The binder, a nanobody, covered a patch of the Toprim domain of DNA primase DnaG from Caldivirga maquilingensis where a helix runs through an acidic loop into a strand, with a second helix alongside. All structures and outcomes were computed rather than measured, with each change in binding reflecting how a structure prediction model rated that variant's interface.

Target sequence: DTVIIVEGRADVVNLIKHGYRNVIAIEGASGGIPKTVIELSRRKTTIAFTDGDRGGEMILRELLKVADIDYIARAPP

Starting nanobody: QVQLVESGGALVQPGGSLRLSCAASGFTSGIDTMRWYRQAPGKEREWVAGITNVDDYTSYEDSVEGRFTISRDDARNTVYLQMNSLKPEDTAVYYCTKRVVSGDLRYIYSYWGQGTQVTVSS

Co-folded model of the target and the binder:
Amino acid sequence: DTVIIVEGRADVVNLIKHGYRNVIAIEGASGGIPKTVIELSRRKTTIAFTDGDRGGEMILRELLKVADIDYIARAPP
Amino acid sequence: QVQLVESGGALVQPGGSLRLSCAASGFTSGIDTMRWYRQAPGKEREWVAGITNVDDYTSYEDSVEGRFTISRDDARNTVYLQMNSLKPEDTAVYYCTKRVVSGDLRYIYSYWGQGTQVTVSS
Repeated sequence: DTVIIVEGRADVVNLIKHGYRNVIAIEGASGGIPKTVIELSRRKTTIAFTDGDRGGEMILRELLKVADIDYIARAPP
Repeated sequence: QVQLVESGGALVQPGGSLRLSCAASGFTSGIDTMRWYRQAPGKEREWVAGITNVDDYTSYEDSVEGRFTISRDDARNTVYLQMNSLKPEDTAVYYCTKRVVSGDLRYIYSYWGQGTQVTVSS
């Protein structure tokens, strides 16, 4: 019922090692946020987990615009 | 605290039009997004349309694009959904939602209305 959206596959592996199961990476989608991610965010409670640096902020702002994000988590830079 | 009140739902014939309103009360000072969702009996709630307050970005679910228009009137703190060319499959309870993001991009506040019924039937 809850999905975590992360920037890359390394983040997915790390979260799965810590017991999280519904983790989806955007994998550096240069064409924007994948439609399937956007659609999933509209059906499930969604956490955007991005890096605390400028790149993570840019991704987060796009997610907030096009997807239905419920919570924000920022990793240290 | 933000409260949202939807209105304008009615029984209408196929091909007809309705305008839904979502009046917001309360003050928000952050980036916000207003959205319409709908839920038909026995179905999952689905997103319909959204609008942001910063760049007036609008977006629509594929099945309503070209028929529905989302807009806002900031002076009245109200968002509208103009629904044209209505079909029986548009029958649902329509909900408006508001998501407000804190300026430091660390918190999201979410608000939901109670819904308004739209029925498209001959």

At the start, the binder's R35 and Y37 engaged D68 in the target's loop, and its R99 formed salt bridges with target D68 and D70. In CDR3, V101 and L105 lay against the target helix spanning E57 to L64, while I108 covered target I69 through I72. Framework W47 rested on target R42.

Round 1 changed R to L at position 35, in CDR1, and gave a far poorer predicted binder. The arginine had lain against target D68 and formed a salt bridge with it. With leucine, the nanobody could not be placed reliably, suggesting that a short, uncharged side chain cannot replace that pairing.

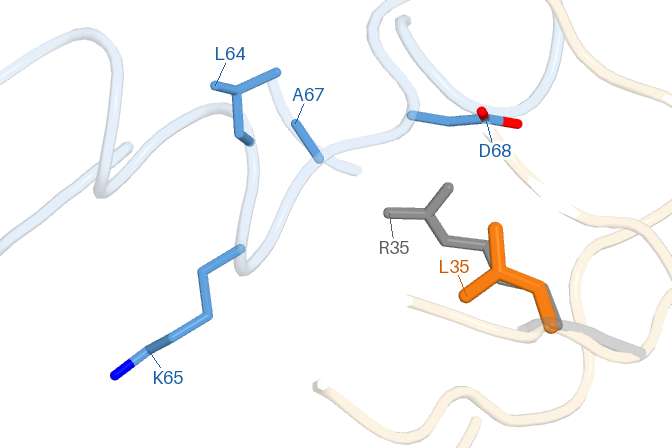
R to L at position 35, overlaid on the earlier pose, with the old side chain gray, the new one orange and target L64, K65, A67 and D68 blue. Dashes in these pictures mark polar contacts in a single prediction; the text follows the consensus of the predictions, so the two can differ.

Round 2 combined R to P at position 35, D to A at 55, Y to R at 57 and L to Y at 105. The result was a far poorer predicted binder, with no dependable placement. Positions 55 and 57, in CDR2, had no stable contacts to lose. Proline removed the charge facing target D68, and tyrosine added bulk where leucine had met target E57, L60 and R61, so either could have contributed.

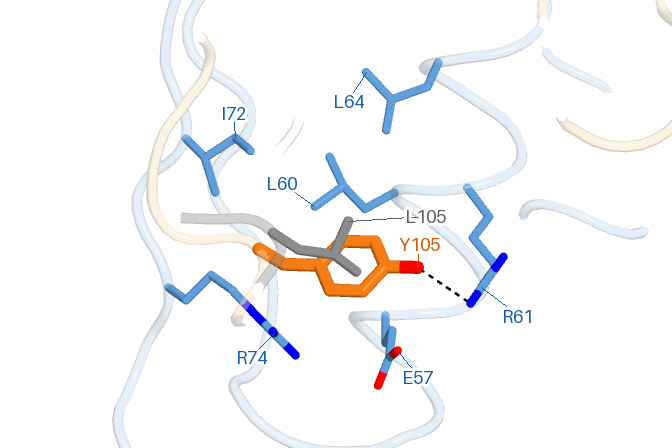
L to Y at position 105, near target E57, L60 and R61.

Round 3 made two CDR3 edits, R to M at position 99 and L to F at 105, and was also a much poorer predicted binder. Methionine could reproduce neither arginine's salt bridges to target D68 and D70 nor its hydrogen bond to the target's I69 backbone. That may explain why no convincing complex emerged, although the larger ring at 105 could share the blame.

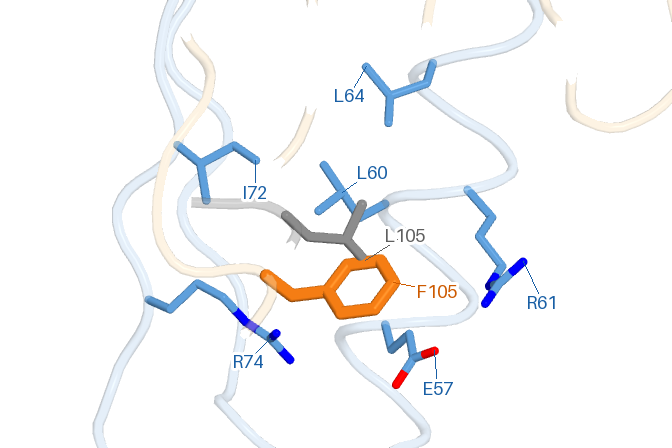
L to F at position 105, near target E57, L60 and R61.

In round 4, V to I at position 54, in CDR2, produced a better predicted binder. Valine had made no lasting contact, whereas isoleucine lay against target K65, its extra carbon probably reaching the lysine's hydrocarbon stem. Binder T52 also gained contact with K65, and binder I31 with target R61. This design became the baseline.

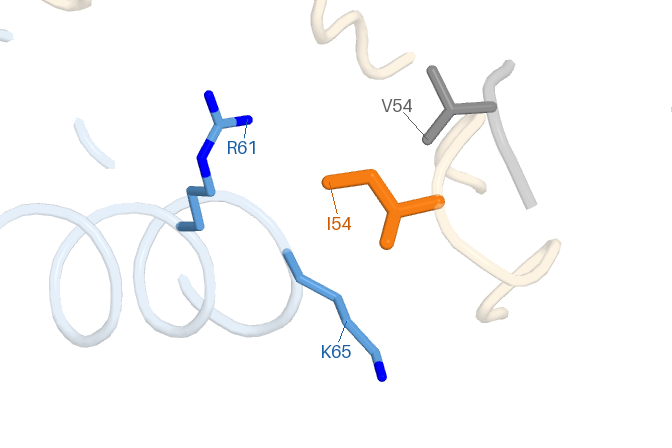
V to I at position 54, with target R61 and K65.

Round 5 brought R to D at position 35, Y to D at 57, L to K at 105 and I to N at 108, making a far poorer predicted binder whose placement was uncertain. Binder R35 had held target D68 and the backbone of A67, and an aspartate there would probably repel the loop. The other edits put polar groups where the baseline had packed against the target's helix and strand.

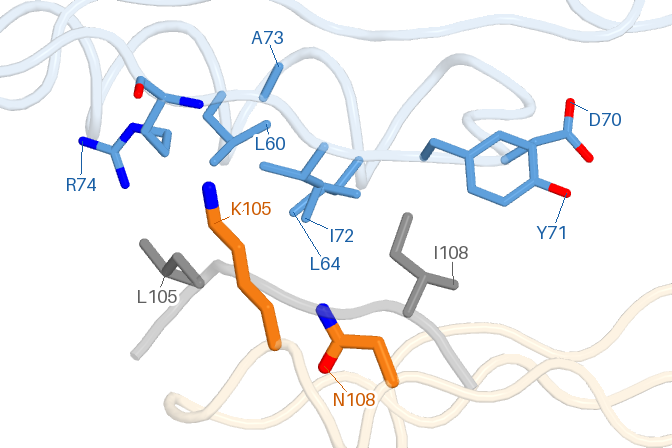
L to K at position 105 and I to N at 108, overlaid on the earlier pose near target L60, L64, Y71 and I72.

Round 6 tried R to N at position 35, S to E at 59, V to D at 101 and I to L at 108. This was a far poorer predicted binder, and no reliable complex was found. The charge partnering target D68 was gone, and an acid replaced the valine on hydrophobic target L64. A hydrogen bond from binder S59 to target R42 and the strand packing of I108 were also at stake, leaving the cause unresolved.

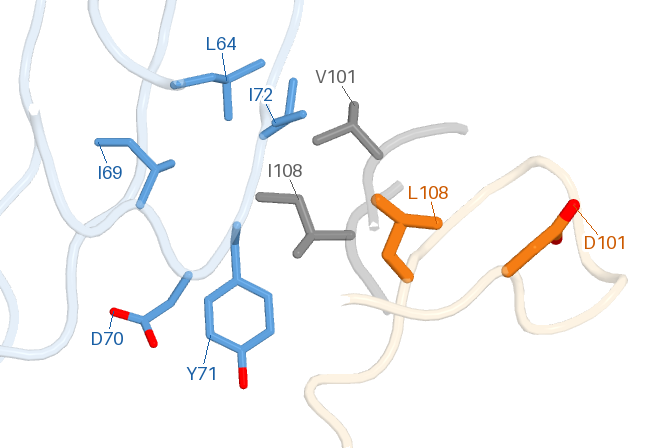
I to L at position 108 and V to D at 101, overlaid on the earlier pose near target L64 and I69 through I72.

Round 7 changed R to T at position 99, R to N at 106, Y to P at 107 and I to L at 108. A much poorer predicted binder resulted, without a trustworthy pose. Binder R106 and Y107 had only brushed the target strand, so removing the charge that bridged target D68 and D70 was a likelier cause. Proline may also have bent CDR3.

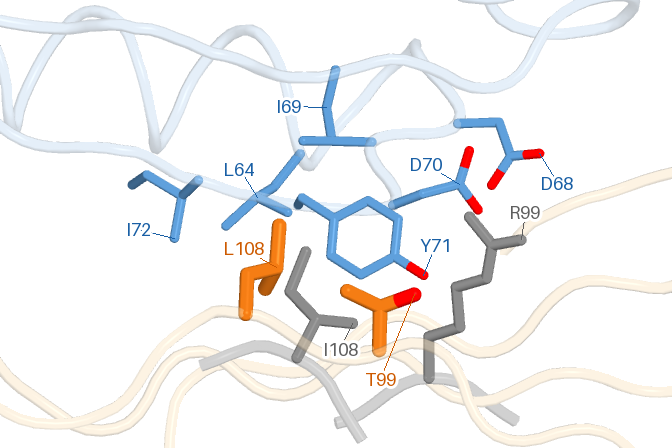
I to L at position 108 and R to T at 99, with target L64 and D68 through I72.

In round 8, T to S at position 52, D to G at 55, D to S at 56 and I to V at 108 gave a poorer predicted binder. Glycine gave up the salt bridge that binder D55 made with target K65 in the baseline, and S52 only grazed that lysine. The smaller valine kept target D70 and I72 but lost I69 and Y71, while binder R99 stopped packing against D70. Thinner contact in both regions probably added up.

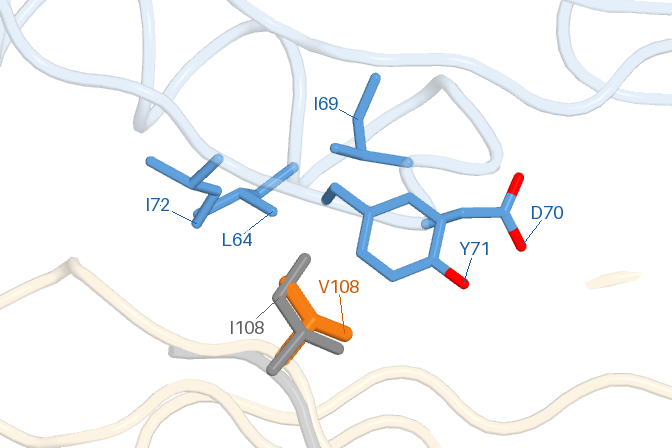
I to V at position 108, with target L64 and I69 through I72.

Round 9 paired I to Y at position 54 with L to K at 105, and the variant was a far poorer predicted binder that could not be positioned with confidence. Both old side chains had been aliphatic, one against target K65 and the other against target E57 and L60. The ring may have been too large, or the charge unwelcome beside L60.

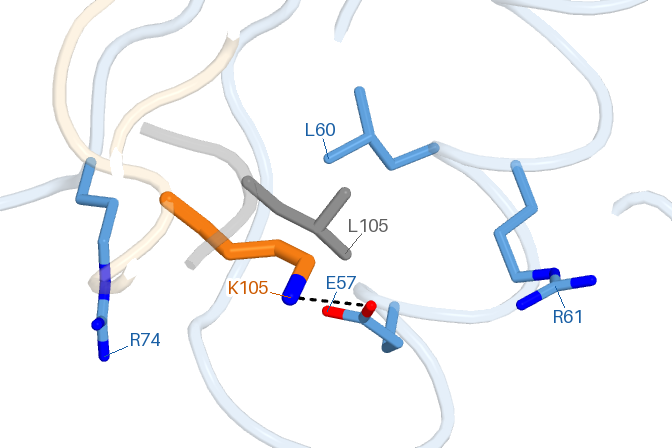
L to K at position 105, with target E57, L60, R61 and R74.

Round 10 paired T to S at position 52 with R to K at 99, yielding a better predicted binder. Lysine preserved the salt bridges to target D68 and D70 and the hydrogen bond to the I69 backbone, though it no longer packed against D70. Serine touched target K65 more lightly than threonine had. These contacts did not explain the gain. Both edits entered the baseline.

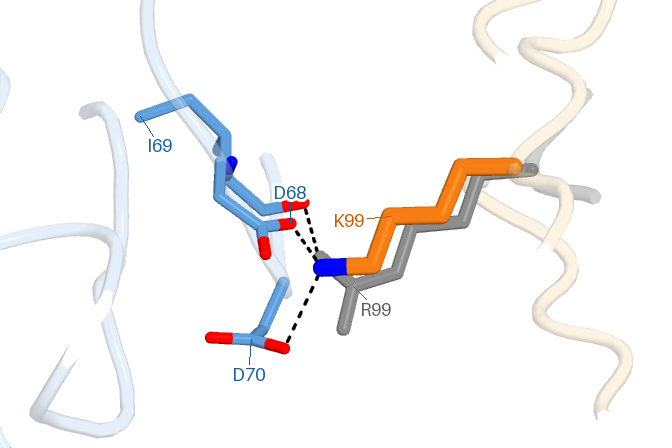
R to K at position 99, with target D68, I69 and D70.

Round 11, D to N at position 32 in CDR1, was about as good a predicted binder as the baseline. Neither side chain held a contact with the target, which probably explains why the charge mattered little. Binder L105 lost its contact with target R61 at no evident cost. The edit was not kept.

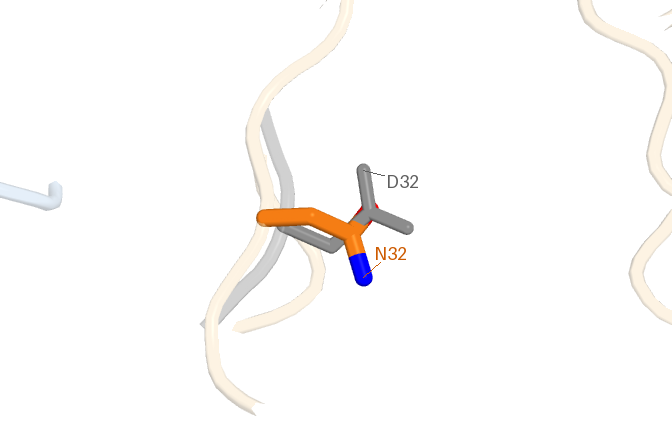
D to N at position 32, with no target residue close enough to draw.

Round 12 edited CDR2 with S to L at position 52, I to V at 54, D to G at 55 and Y to L at 57. Together they made a poorer predicted binder. L52 settled against target K65, but the other three positions let go of it, and position 57 also left target V66. One new contact apparently could not repay the lost packing and salt bridge.

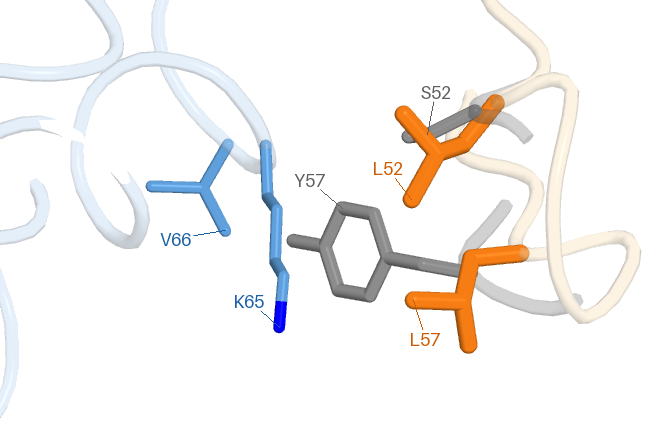
Y to L at position 57 and S to L at 52, with target K65 and V66.

With I to S at position 31 and S to K at 59, round 13 was a far poorer predicted binder. Serine lost the isoleucine's packing against target R61 and L64, and binder I54 came away from target K65. The new lysine, like the serine before it, only skimmed target R42, but it brought like charges close. Either the lost cover on the helix or that repulsion could have been responsible.

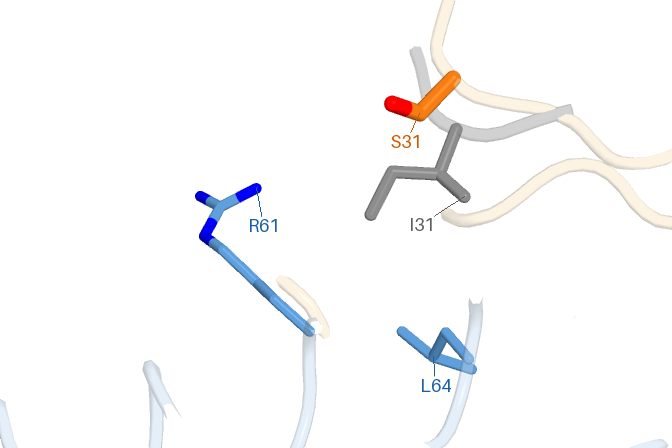
I to S at position 31, with target R61 and L64.

Round 14 made Y to L at position 57 alone and gave a far poorer predicted binder. The tyrosine had covered target K65 and V66, and leucine held neither. Binder D55 also lost its salt bridge to K65, although binder I31 gained contact with that lysine. The broad ring probably helped hold K65 against CDR2. The same edit had cost less in round 12, perhaps because L52 partly compensated.

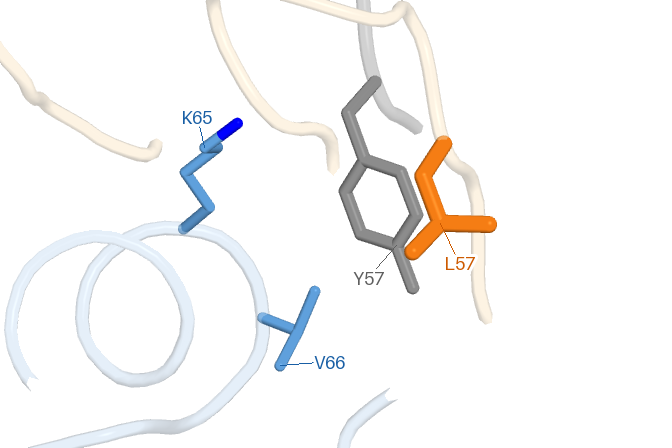
Y to L at position 57, with target K65 and V66.

Round 15 combined D to N at position 32, T to S at 33, S to Q at 59 and G to S at 103. This was a better predicted binder, and all four edits were carried forward. Where serine had scarcely reached target R42, the longer, neutral glutamine hydrogen-bonded to it and to the backbone of target V66, also packing against that valine. Binder S52 closed on target K65, while binder L105 left target R61. The other edited residues made no stable contact, so glutamine was the likeliest contributor, though it was not tested alone.

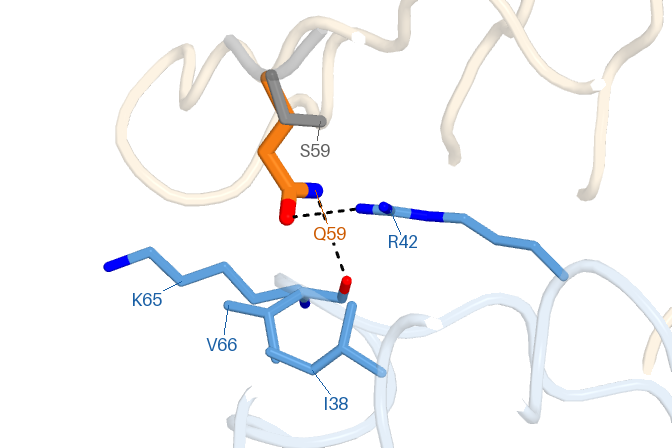
S to Q at position 59, with target I38, R42, K65 and V66.

Round 16 introduced I to T at position 54, Y to D at 57, Q to S at 59 and K to Q at 99. The variant was a much poorer predicted binder, lacking any secure placement. It replaced side chains that had gripped target K65, V66 and R42 and removed a charge facing target D68 and D70, so several losses probably compounded.

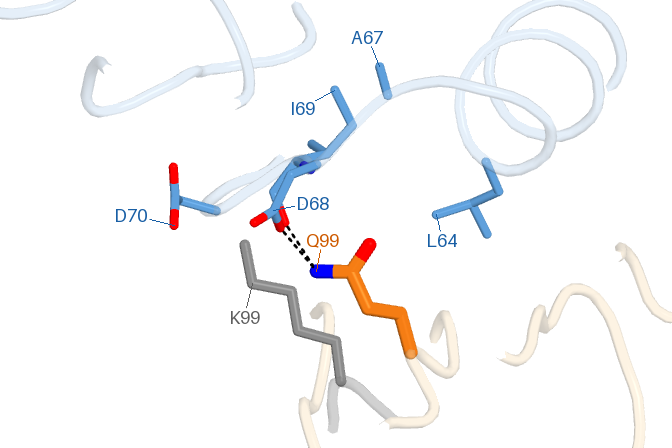
K to Q at position 99, with target L64 and A67 through D70.

In round 17, S to R at position 52 and K to R at 99 gave a far poorer predicted binder with no reliable pose. Arginine at 99 had made the same salt bridges as lysine in earlier baselines, so suspicion fell mainly on position 52. A long, positive side chain there could both crowd and repel target K65.

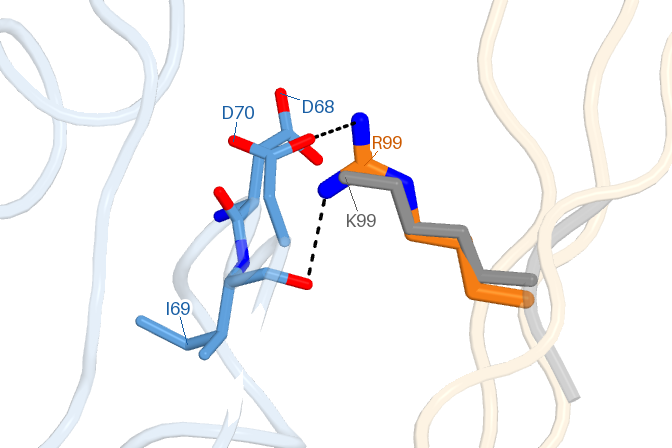
K to R at position 99, with target D68, I69 and D70.

The best design overall came from round 15: QVQLVESGGALVQPGGSLRLSCAASGFTSGINSMRWYRQAPGKEREWVAGISNIDDYTQYEDSVEGRFTISRDDARNTVYLQMNSLKPEDTAVYYCTKKVVSSDLRYIYSYWGQGTQVTVSS

It carried D to N at position 32, T to S at 33, T to S at 52, V to I at 54, S to Q at 59, R to K at 99 and G to S at 103. It was a far better predicted binder than the starting design, although confidence in its modelled interface was only moderate.

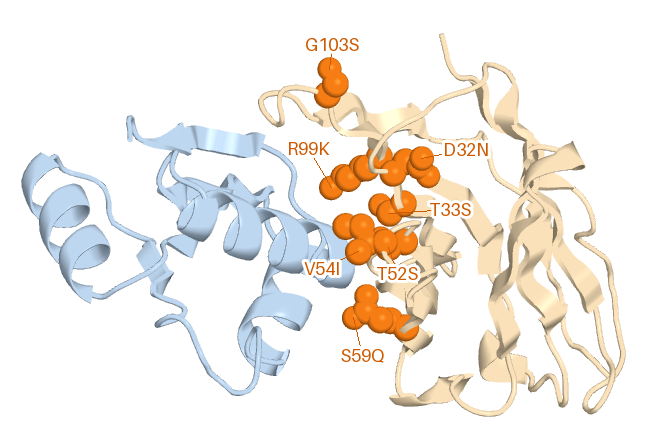
The whole final complex, with the target pale blue, the binder pale orange and the side chains that differ from the start as orange spheres.

The predictions favored positive charge against the target's D68 and D70, supplied by binder R35 and by lysine or arginine at 99, with Y37 adding a hydrogen bond. Every variant lacking either charge fared far worse, though only the loss at 35 was tested alone. Around target K65 and V66, they favored isoleucine at binder position 54 and tyrosine at 57, accompanied by an acid at 55 and a small residue at 52. Glutamine at 59 suited the space between target V66 and R42, on which binder W47 rested.

Along the target's helix and strand, the best design kept aliphatic side chains at binder I31, V101, L105 and I108. The clearest things to avoid were leucine at binder positions 35 and 57. On the weaker evidence of combined edits, the predictions also disfavored positive charge at 52 or 59, aromatic rings at 54 or 105, and polar replacements for those aliphatic contacts.